# Reshaping a minibinder for an FMN-binding protein

The starting design was a helical minibinder of 64 residues, set against a pyridoxamine 5'-phosphate oxidase-related FMN-binding protein from Caulobacteraceae.

Target: MGRMETKTETAGSRVLRVLSENRVMAVATLRADGWPQATMVGYIHDGLVLYFAIGRGSQKLANMARDPRISVAIGHHEPVEAGPRGLSLAATVSEVTDPGAVLRLNDLIQERYPEQAVFTPQGGSVAVMKALPVVFSLIDPASGQDRPLLLRVDRSGALKPEAVPA

Starting design: GNLTKKEAEKIIKEFKKFIKEQGIDPEEVKDSIEFVEERVENGKKYTKKQLEEAFYHIYLTFAD

Structure prediction before any mutation:
Amino acid sequence: MGRMETKTETAGSRVLRVLSENRVMAVATLRADGWPQATMVGYIHDGLVLYFAIGRGSQKLANMARDPRISVAIGHHEPVEAGPRGLSLAATVSEVTDPGAVLRLNDLIQERYPEQAVFTPQGGSVAVMKALPVVFSLIDPASGQDRPLLLRVDRSGALKPEAVPA
Amino acid sequence: GNLTKKEAEKIIKEFKKFIKEQGIDPEEVKDSIEFVEERVENGKKYTKKQLEEAFYHIYLTFAD
Repeated sequence: MGRMETKTETAGSRVLRVLSENRVMAVATLRADGWPQATMVGYIHDGLVLYFAIGRGSQKLANMARDPRISVAIGHHEPVEAGPRGLSLAATVSEVTDPGAVLRLNDLIQERYPEQAVFTPQGGSVAVMKALPVVFSLIDPASGQDRPLLLRVDRSGALKPEAVPA
Repeated sequence: GNLTKKEAEKIIKEFKKFIKEQGIDPEEVKDSIEFVEERVENGKKYTKKQLEEAFYHIYLTFAD
């Protein structure tokens, strides 16, 4: 019965809830000329890790190959009575090349989104990308926050609060 | 409500046309579309919203 108590929901739980409530993220990458490119990309999460597919001929893949650092924004404008409103994060990306890992991700997609197509097998027209977050910024004014909560991912994969830079 | 098989096939055909109009190579999206086609052929029921959402995610994969 204590599930409604705010003190029992960790910051990590709130981050995971935002990830689970959304299916599309804005991804920013850096072009060779230094201008950012921002595009909408579908994703699926496994814990704090994000997976997404992009076409092999895409500008964003070329950008990621040059500089694997990305920025992500997730969330929407609509009210969510019980949960956080938005999330941003910094991550590094790499391609998932193991065919067994792609098959396991396809199983996860079918379990969670049974109407959706799967990632293509290795060697197809898409690159399956893995984003490993390093820091999250959680925007949750409904919890009484007057500024974003910064959470760094530590060596163990746990979220730790981080002081806001001056 | 669920689409009939014929209604779902019409929407799939319209999506293929949309993909070509966007300048996306149909061969790149082929496997993803065939996955949906096979499920419809095997009797899976989609609502219009479900099918449109599946196609939106396919489109986002190849839109740049």

The binder's second helix lay along the target's Gln110 to Ser125 stretch, largely a loop. Its third helix ran from target Glu115 past Val24 and Met40 to Gly55, and its terminal Asp64 paired with target Lys60.

Nothing was measured in a laboratory: all structures and outcomes came from computation. Each variant carried swaps in the incumbent, the best binder so far, and was compared with it.

## Variant 1

The swaps were p.Phe35Ser, p.Glu53Phe and p.Ala63Gln. Phe35 had touched target Gln110, Ala117 and Val118, Glu53 had paired with target Arg23, and Ala63's backbone had hydrogen-bonded to target Lys60. The variant ranked worse. Phe53 lay against target Arg23 and Val24 and Gln63 kept the backbone bond, but Ser35 only grazed the target. No single cause could be isolated.

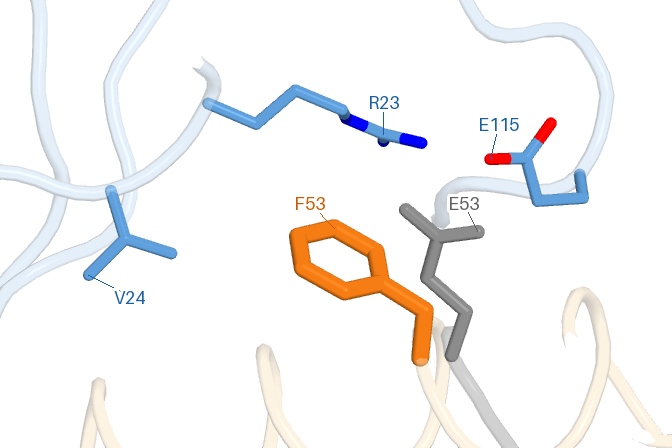
The p.Glu53Phe swap, old side chain gray and new orange, with target Arg23, Val24 and Glu115 in blue. In every panel, a dashed line is a polar contact in that particular model; a bond that most other predictions lack is treated as absent in the text.

## Variant 2

Here p.Phe35Ser removed the same ring, while p.Lys44Phe replaced a lysine that scarcely reached target Pro114. Computed binding went up, making this the incumbent. Phe44 covered target Pro114 and Glu115, and Ser35 hydrogen-bonded to target Val118's backbone. Binder Asp31, Arg39 and Tyr46 also gained hydrogen bonds. Aromatic rings pack well against proline, and the small serine perhaps let the loop settle closer.

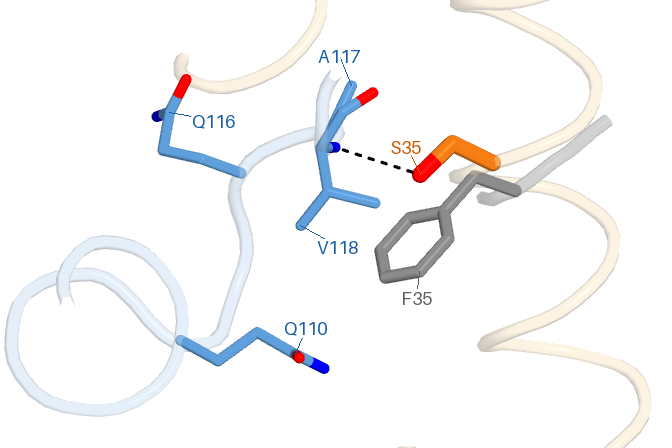
The p.Phe35Ser swap beside target Gln110, Ala117 and Val118.

## Variant 3

The pair p.Asp31Glu and p.Ser35Tyr altered the hydrogen-bond partners of target Thr120 and Val118. It was predicted to be neutral and was not kept. Glu31 bonded to target Ser125's backbone and Tyr35 to target Gln110, but binder Phe44 lost its packing, possibly cancelling those gains.

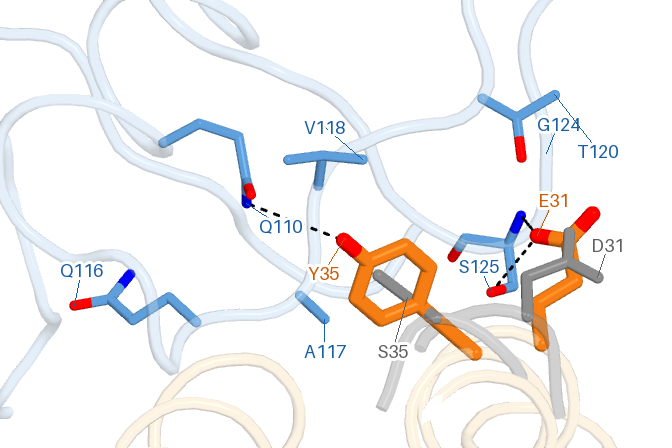
Swaps p.Ser35Tyr and p.Asp31Glu with target Gln110, Val118, Thr120 and Ser125.

## Variant 4

With p.Phe44Glu, the ring on target Pro114 and Glu115 became an acid, while p.Ala63Gln enlarged a residue grazing target Lys60. This came out behind in the prediction. Gln63's backbone bonded to that lysine, but Glu44 found no stable partner, and binder Asp31 and Ser35 lost their bonds. A carboxylate probably suited the proline and neighbouring acid poorly.

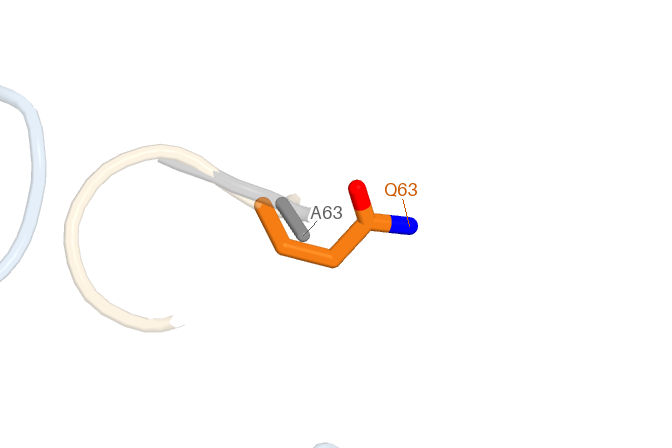
A close-up of p.Ala63Gln.

## Variant 5

Before p.Ser35Met and p.Asp64His, Ser35 had bonded to target Val118, and Asp64 had engaged target Gln37, Ser58, Gln59 and Lys60. The variant was predicted to bind more weakly. Met35 offered packing without the hydrogen bond, and His64 merely brushed its site, with no salt bridge. Either polar loss could have mattered.

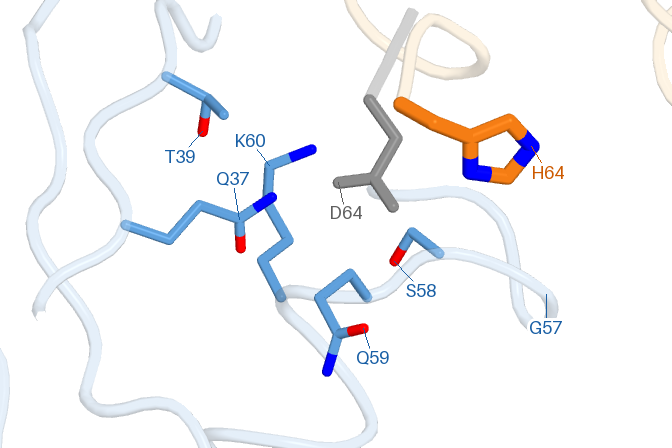
The p.Asp64His swap among target Gln37, Ser58, Gln59 and Lys60.

## Variant 6

Two aromatics entered through p.Glu28Tyr, beside target Ser125, and p.Leu60Trp, where leucine had rested on target Val24, Met40 and Val41. The result ranked far worse. The binder could not be placed reliably, so contacts gave no explanation, although tryptophan may have been too bulky for the leucine's site.

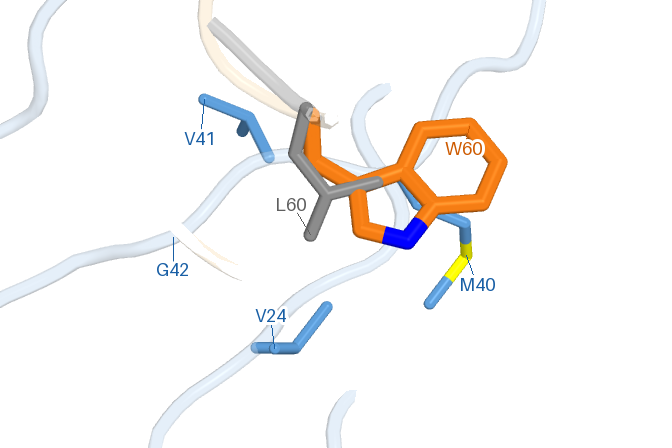
The p.Leu60Trp swap with target Val24, Met40 and Val41.

## Variant 7

This variant combined p.Glu28Asp, p.Gln50Phe and p.Phe62Tyr. Glu28 had touched target Ser125, Gln50 target Glu115, and Phe62 target Gly55 and Val126. Computed binding went down sharply. Asp28 preserved its contacts, Phe50 hardly reached its partner, Tyr62 bonded to target Ser125, and binder Ser35 lost its hydrogen bond. The new aromatics seemed likelier causes, though the contacts poorly explained so large a drop.

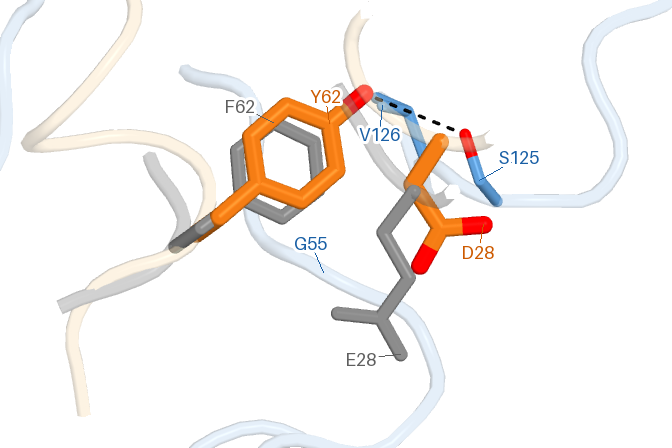
Swaps p.Phe62Tyr and p.Glu28Asp near target Gly55, Ser125 and Val126.

## Variant 8

Through p.Phe44Arg and p.Asp64Lys, positive charges replaced the ring on target Pro114 and the acid paired with target Lys60. The combination was predicted to be strongly deleterious. Arg44 bonded to the proline's backbone without restoring the packing. Lys64 made only glancing contacts, plausibly repelled by the target lysine.

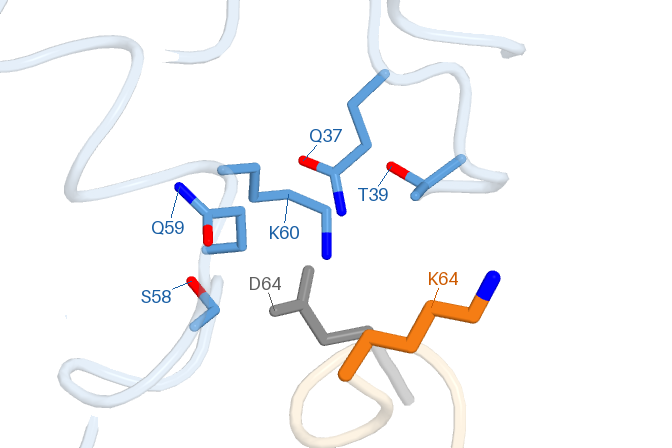
The p.Asp64Lys swap near target Gln37, Ser58 and Lys60.

## Variant 9

The swaps p.Tyr46Arg, p.Leu60Ser and p.Asp64Phe changed the respective partners of target Glu115, the Val24 patch and Lys60. They came out far behind in the prediction. Arg46 kept a bond to target Glu115's backbone and Ser60 found target Gly42's, but both lost their packing, and Phe64 could form no salt bridge. Hydrogen bonds apparently could not repay those losses.

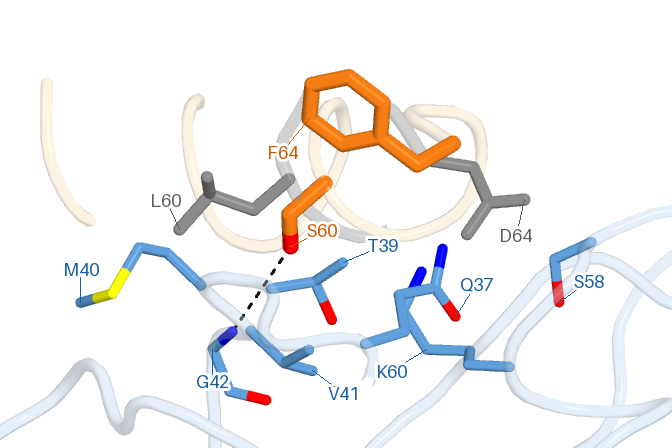
Swaps p.Asp64Phe and p.Leu60Ser with target Gln37, Met40, Gly42 and Lys60.

## Variant 10

Here p.Val36Ala trimmed a residue just reaching target Ala117, and p.Leu60Arg replaced the leucine on target Val24, Met40 and Val41. The variant ranked far worse and yielded no trustworthy arrangement. Forcing a charge onto a nonpolar patch was a plausible, unconfirmed cause.

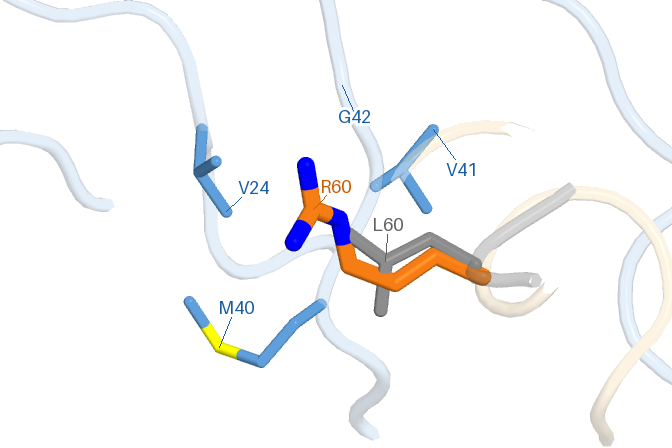
The p.Leu60Arg swap beside target Val24, Met40 and Val41.

## Variant 11

Next came p.Arg39Lys, p.Tyr46Phe and p.Glu53Phe. Arg39 and Tyr46 had bonded to the target backbone from Pro114 to Gln116, and Glu53 had paired with target Arg23. Computed binding held level, and the incumbent stayed. Lys39 bonded to target Gln110 and Pro114, Phe46 kept only its packing, and Phe53 grazed the arginine. The salt bridge appeared dispensable, or its loss was offset.

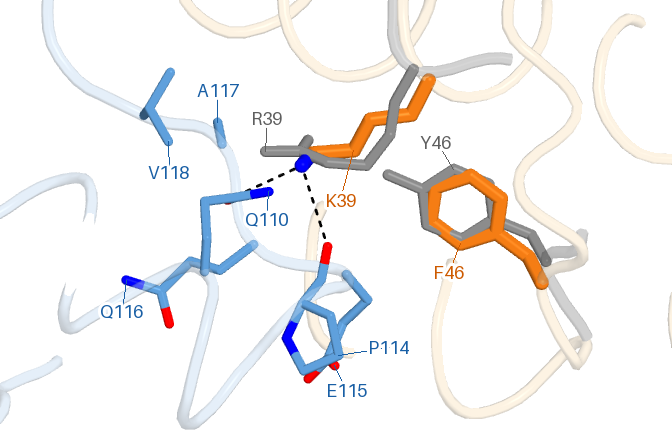
Swaps p.Arg39Lys and p.Tyr46Phe with target Gln110, Pro114, Glu115 and Gln116.

## Variant 12

The swap p.Val36Leu lengthened a residue skimming target Ala117, while p.Glu53Phe and p.His57Ile replaced two neighbours of target Arg23, the histidine also touching target Gln116. Predicted to bind more tightly, this became the incumbent. Leu36 now rested on target Ala117, Phe53 on target Arg23 and Val24, and Ile57 on target Gly42 and Gln116. Together they probably buried more nonpolar surface.

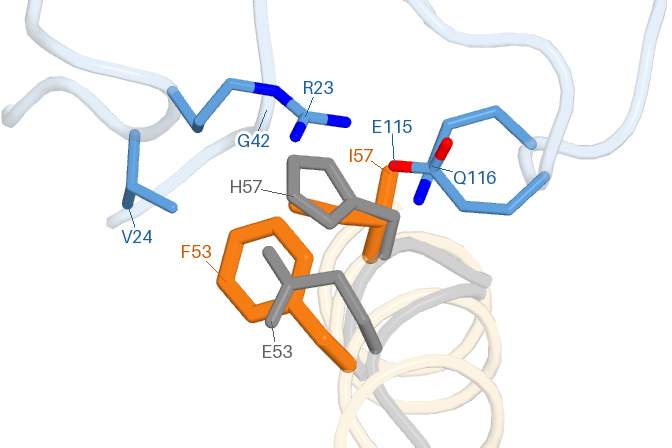
Swaps p.His57Ile and p.Glu53Phe among target Arg23, Val24, Gly42 and Gln116.

## Variant 13

Both p.Glu28Asp and p.Ala63Ser changed residues that hydrogen-bonded through their own backbones, to target Ser125 and Lys60 respectively. The variant ranked about the same and was set aside. The contacts persisted, as expected of bonds that need no particular side chain.

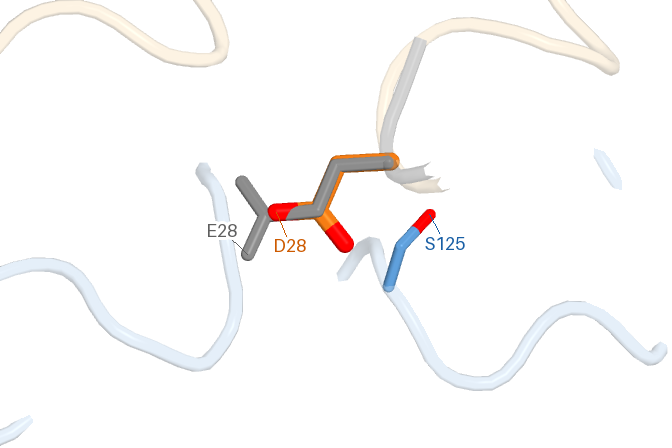
The p.Glu28Asp swap beside target Ser125.

## Variant 14

With p.Ser32Gly, a residue grazing target Ala117 lost its side chain, and p.Phe44Pro removed the aromatic from target Pro114 and Glu115. Computed binding went down. Gly32 remained marginal, Pro44 made no lasting contact, and binder Ser35, Leu36 and Arg39 each lost an interaction. The missing aromatic or an altered backbone may have loosened the hold on the loop.

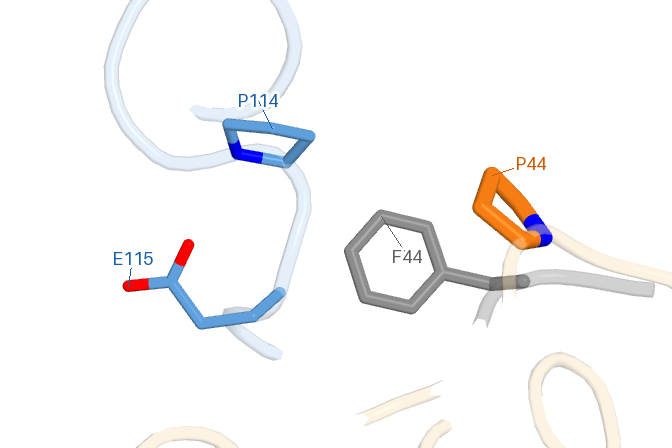
The p.Phe44Pro swap with target Pro114 and Glu115.

## Variant 15

Charge was conserved in p.Asp31Glu and p.Arg39Lys. Asp31 had bonded to target Thr120, and Arg39 to the backbones of target Pro114 and Gln116. The pair came out ahead in the prediction and was carried forward. Glu31 reached target Ser125's backbone, while Lys39 bonded to target Gln110 and Pro114. Each swap had appeared in a neutral variant, so any benefit from their altered reach probably depended on context.

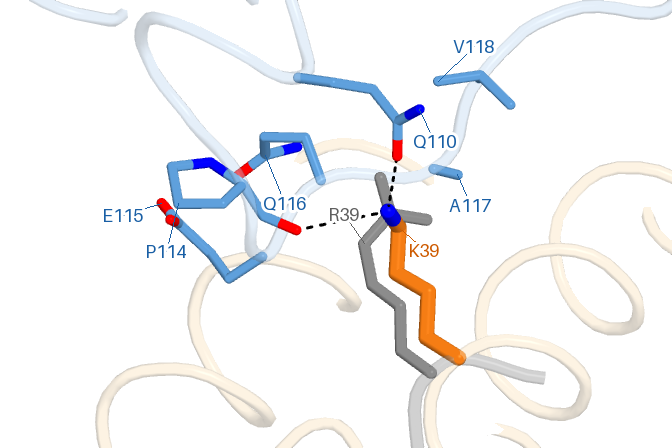
The p.Arg39Lys swap near target Gln110, Pro114 and Gln116.

## Variant 16

The swaps p.Ser35Met and p.Lys39Asp replaced the serine bonded to target Val118 and the lysine engaging target Gln110, Pro114 and Glu115. Much weaker binding was predicted. Met35 lay along target Ala117 to Phe119 without the hydrogen bond, and Asp39 disengaged. Aspartate could not donate lysine's bonds and was probably repelled by target Glu115, though methionine may have shared the blame.

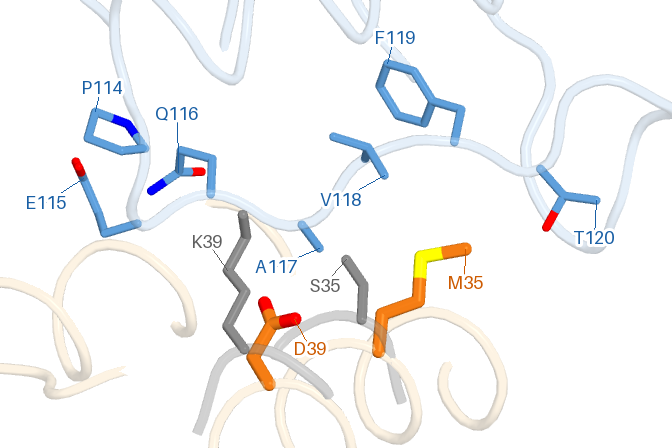
Swaps p.Ser35Met and p.Lys39Asp along target Pro114 to Thr120.

## Variant 17

Here p.Glu38Asn altered a residue with no regular partner, and p.Gln50Glu one resting on target Glu115. The effect was predicted to be neutral, leaving the incumbent in place. Asn38 stayed free and Glu50 kept the contact, the like charges perhaps screened by water.

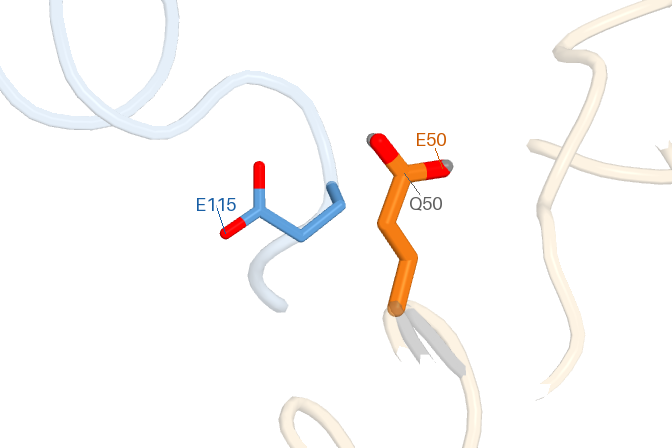
The p.Gln50Glu swap beside target Glu115.

## Variant 18

Two side chains shrank: p.Phe44Ala over target Pro114 and Glu115, and p.Ile58Val over target Ala117. The variant ranked far worse. Ala44 lost its hold and Val58 barely reached, suggesting that nonpolar character was insufficient without size.

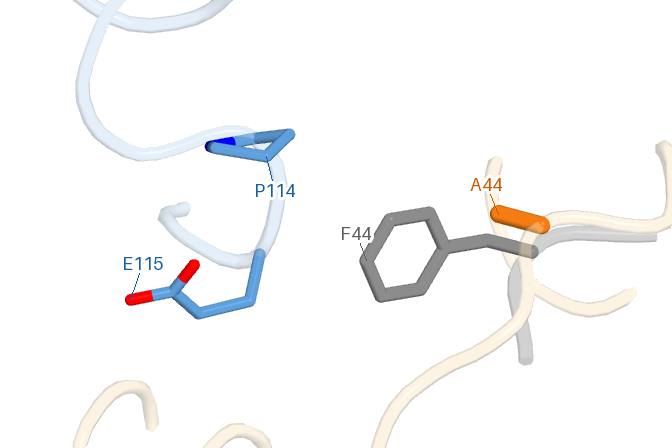
The p.Phe44Ala swap with target Pro114 and Glu115.

## Variant 19

The swap p.Phe44Tyr added a hydroxyl to that same ring, and p.Ile57Leu reshaped the residue on target Gly42 and Gln116. Computed binding was essentially unchanged, and neither was kept. Tyr44 retained the packing on target Pro114 and Glu115, while Leu57 held only target Gln116. Either aromatic ring apparently served.

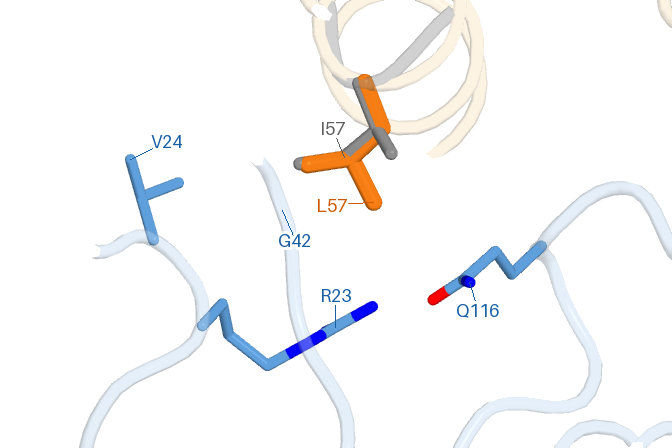
The p.Ile57Leu swap among target Arg23, Val24, Gly42 and Gln116.

## What the predictions favored

The best design was variant 15, which ranked far better than the start and had a confidently predicted interface. It carried p.Asp31Glu, p.Phe35Ser, p.Val36Leu, p.Arg39Lys, p.Lys44Phe, p.Glu53Phe and p.His57Ile.

Final design: GNLTKKEAEKIIKEFKKFIKEQGIDPEEVKESIESLEEKVENGFKYTKKQLEFAFYIIYLTFAD

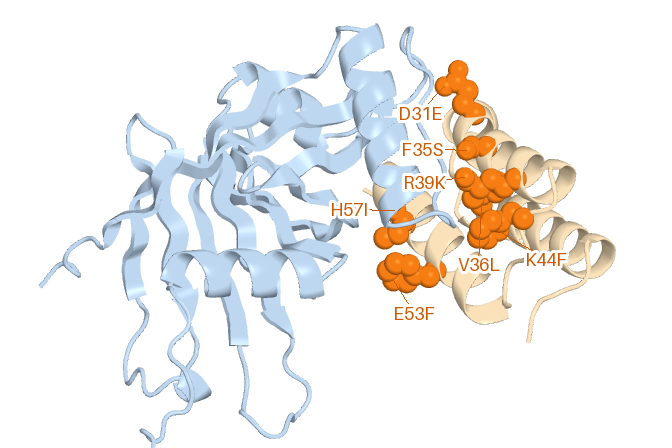
The final complex, target pale blue and binder pale orange, with side chains differing from the start as orange spheres.

Because swaps always came in groups, preferences at single positions remained inferences. Along the target's Pro114 to Val118 loop, the predictions favored an aromatic at binder position 44, substantial aliphatic residues at 36 and 58, a small hydrogen-bond donor at 35 and a positively charged donor at 39. Binder Glu31 added a bond farther along the loop.

Against the target's strands, they favored binder Leu60 on the nonpolar patch, supported by hydrophobic residues at 53 and 57, with Thr61 and Phe62 retained beside target Gly55. At the binder's end, they favored Asp64 facing target Lys60.

Modest changes at binder positions 28, 38, 50 and 63 were tolerated. The predictions argued against losing the aromatic at 44, placing methionine at 35 or an acid at 39, removing the acid at 64, or making position 60 very bulky, small and polar, or charged.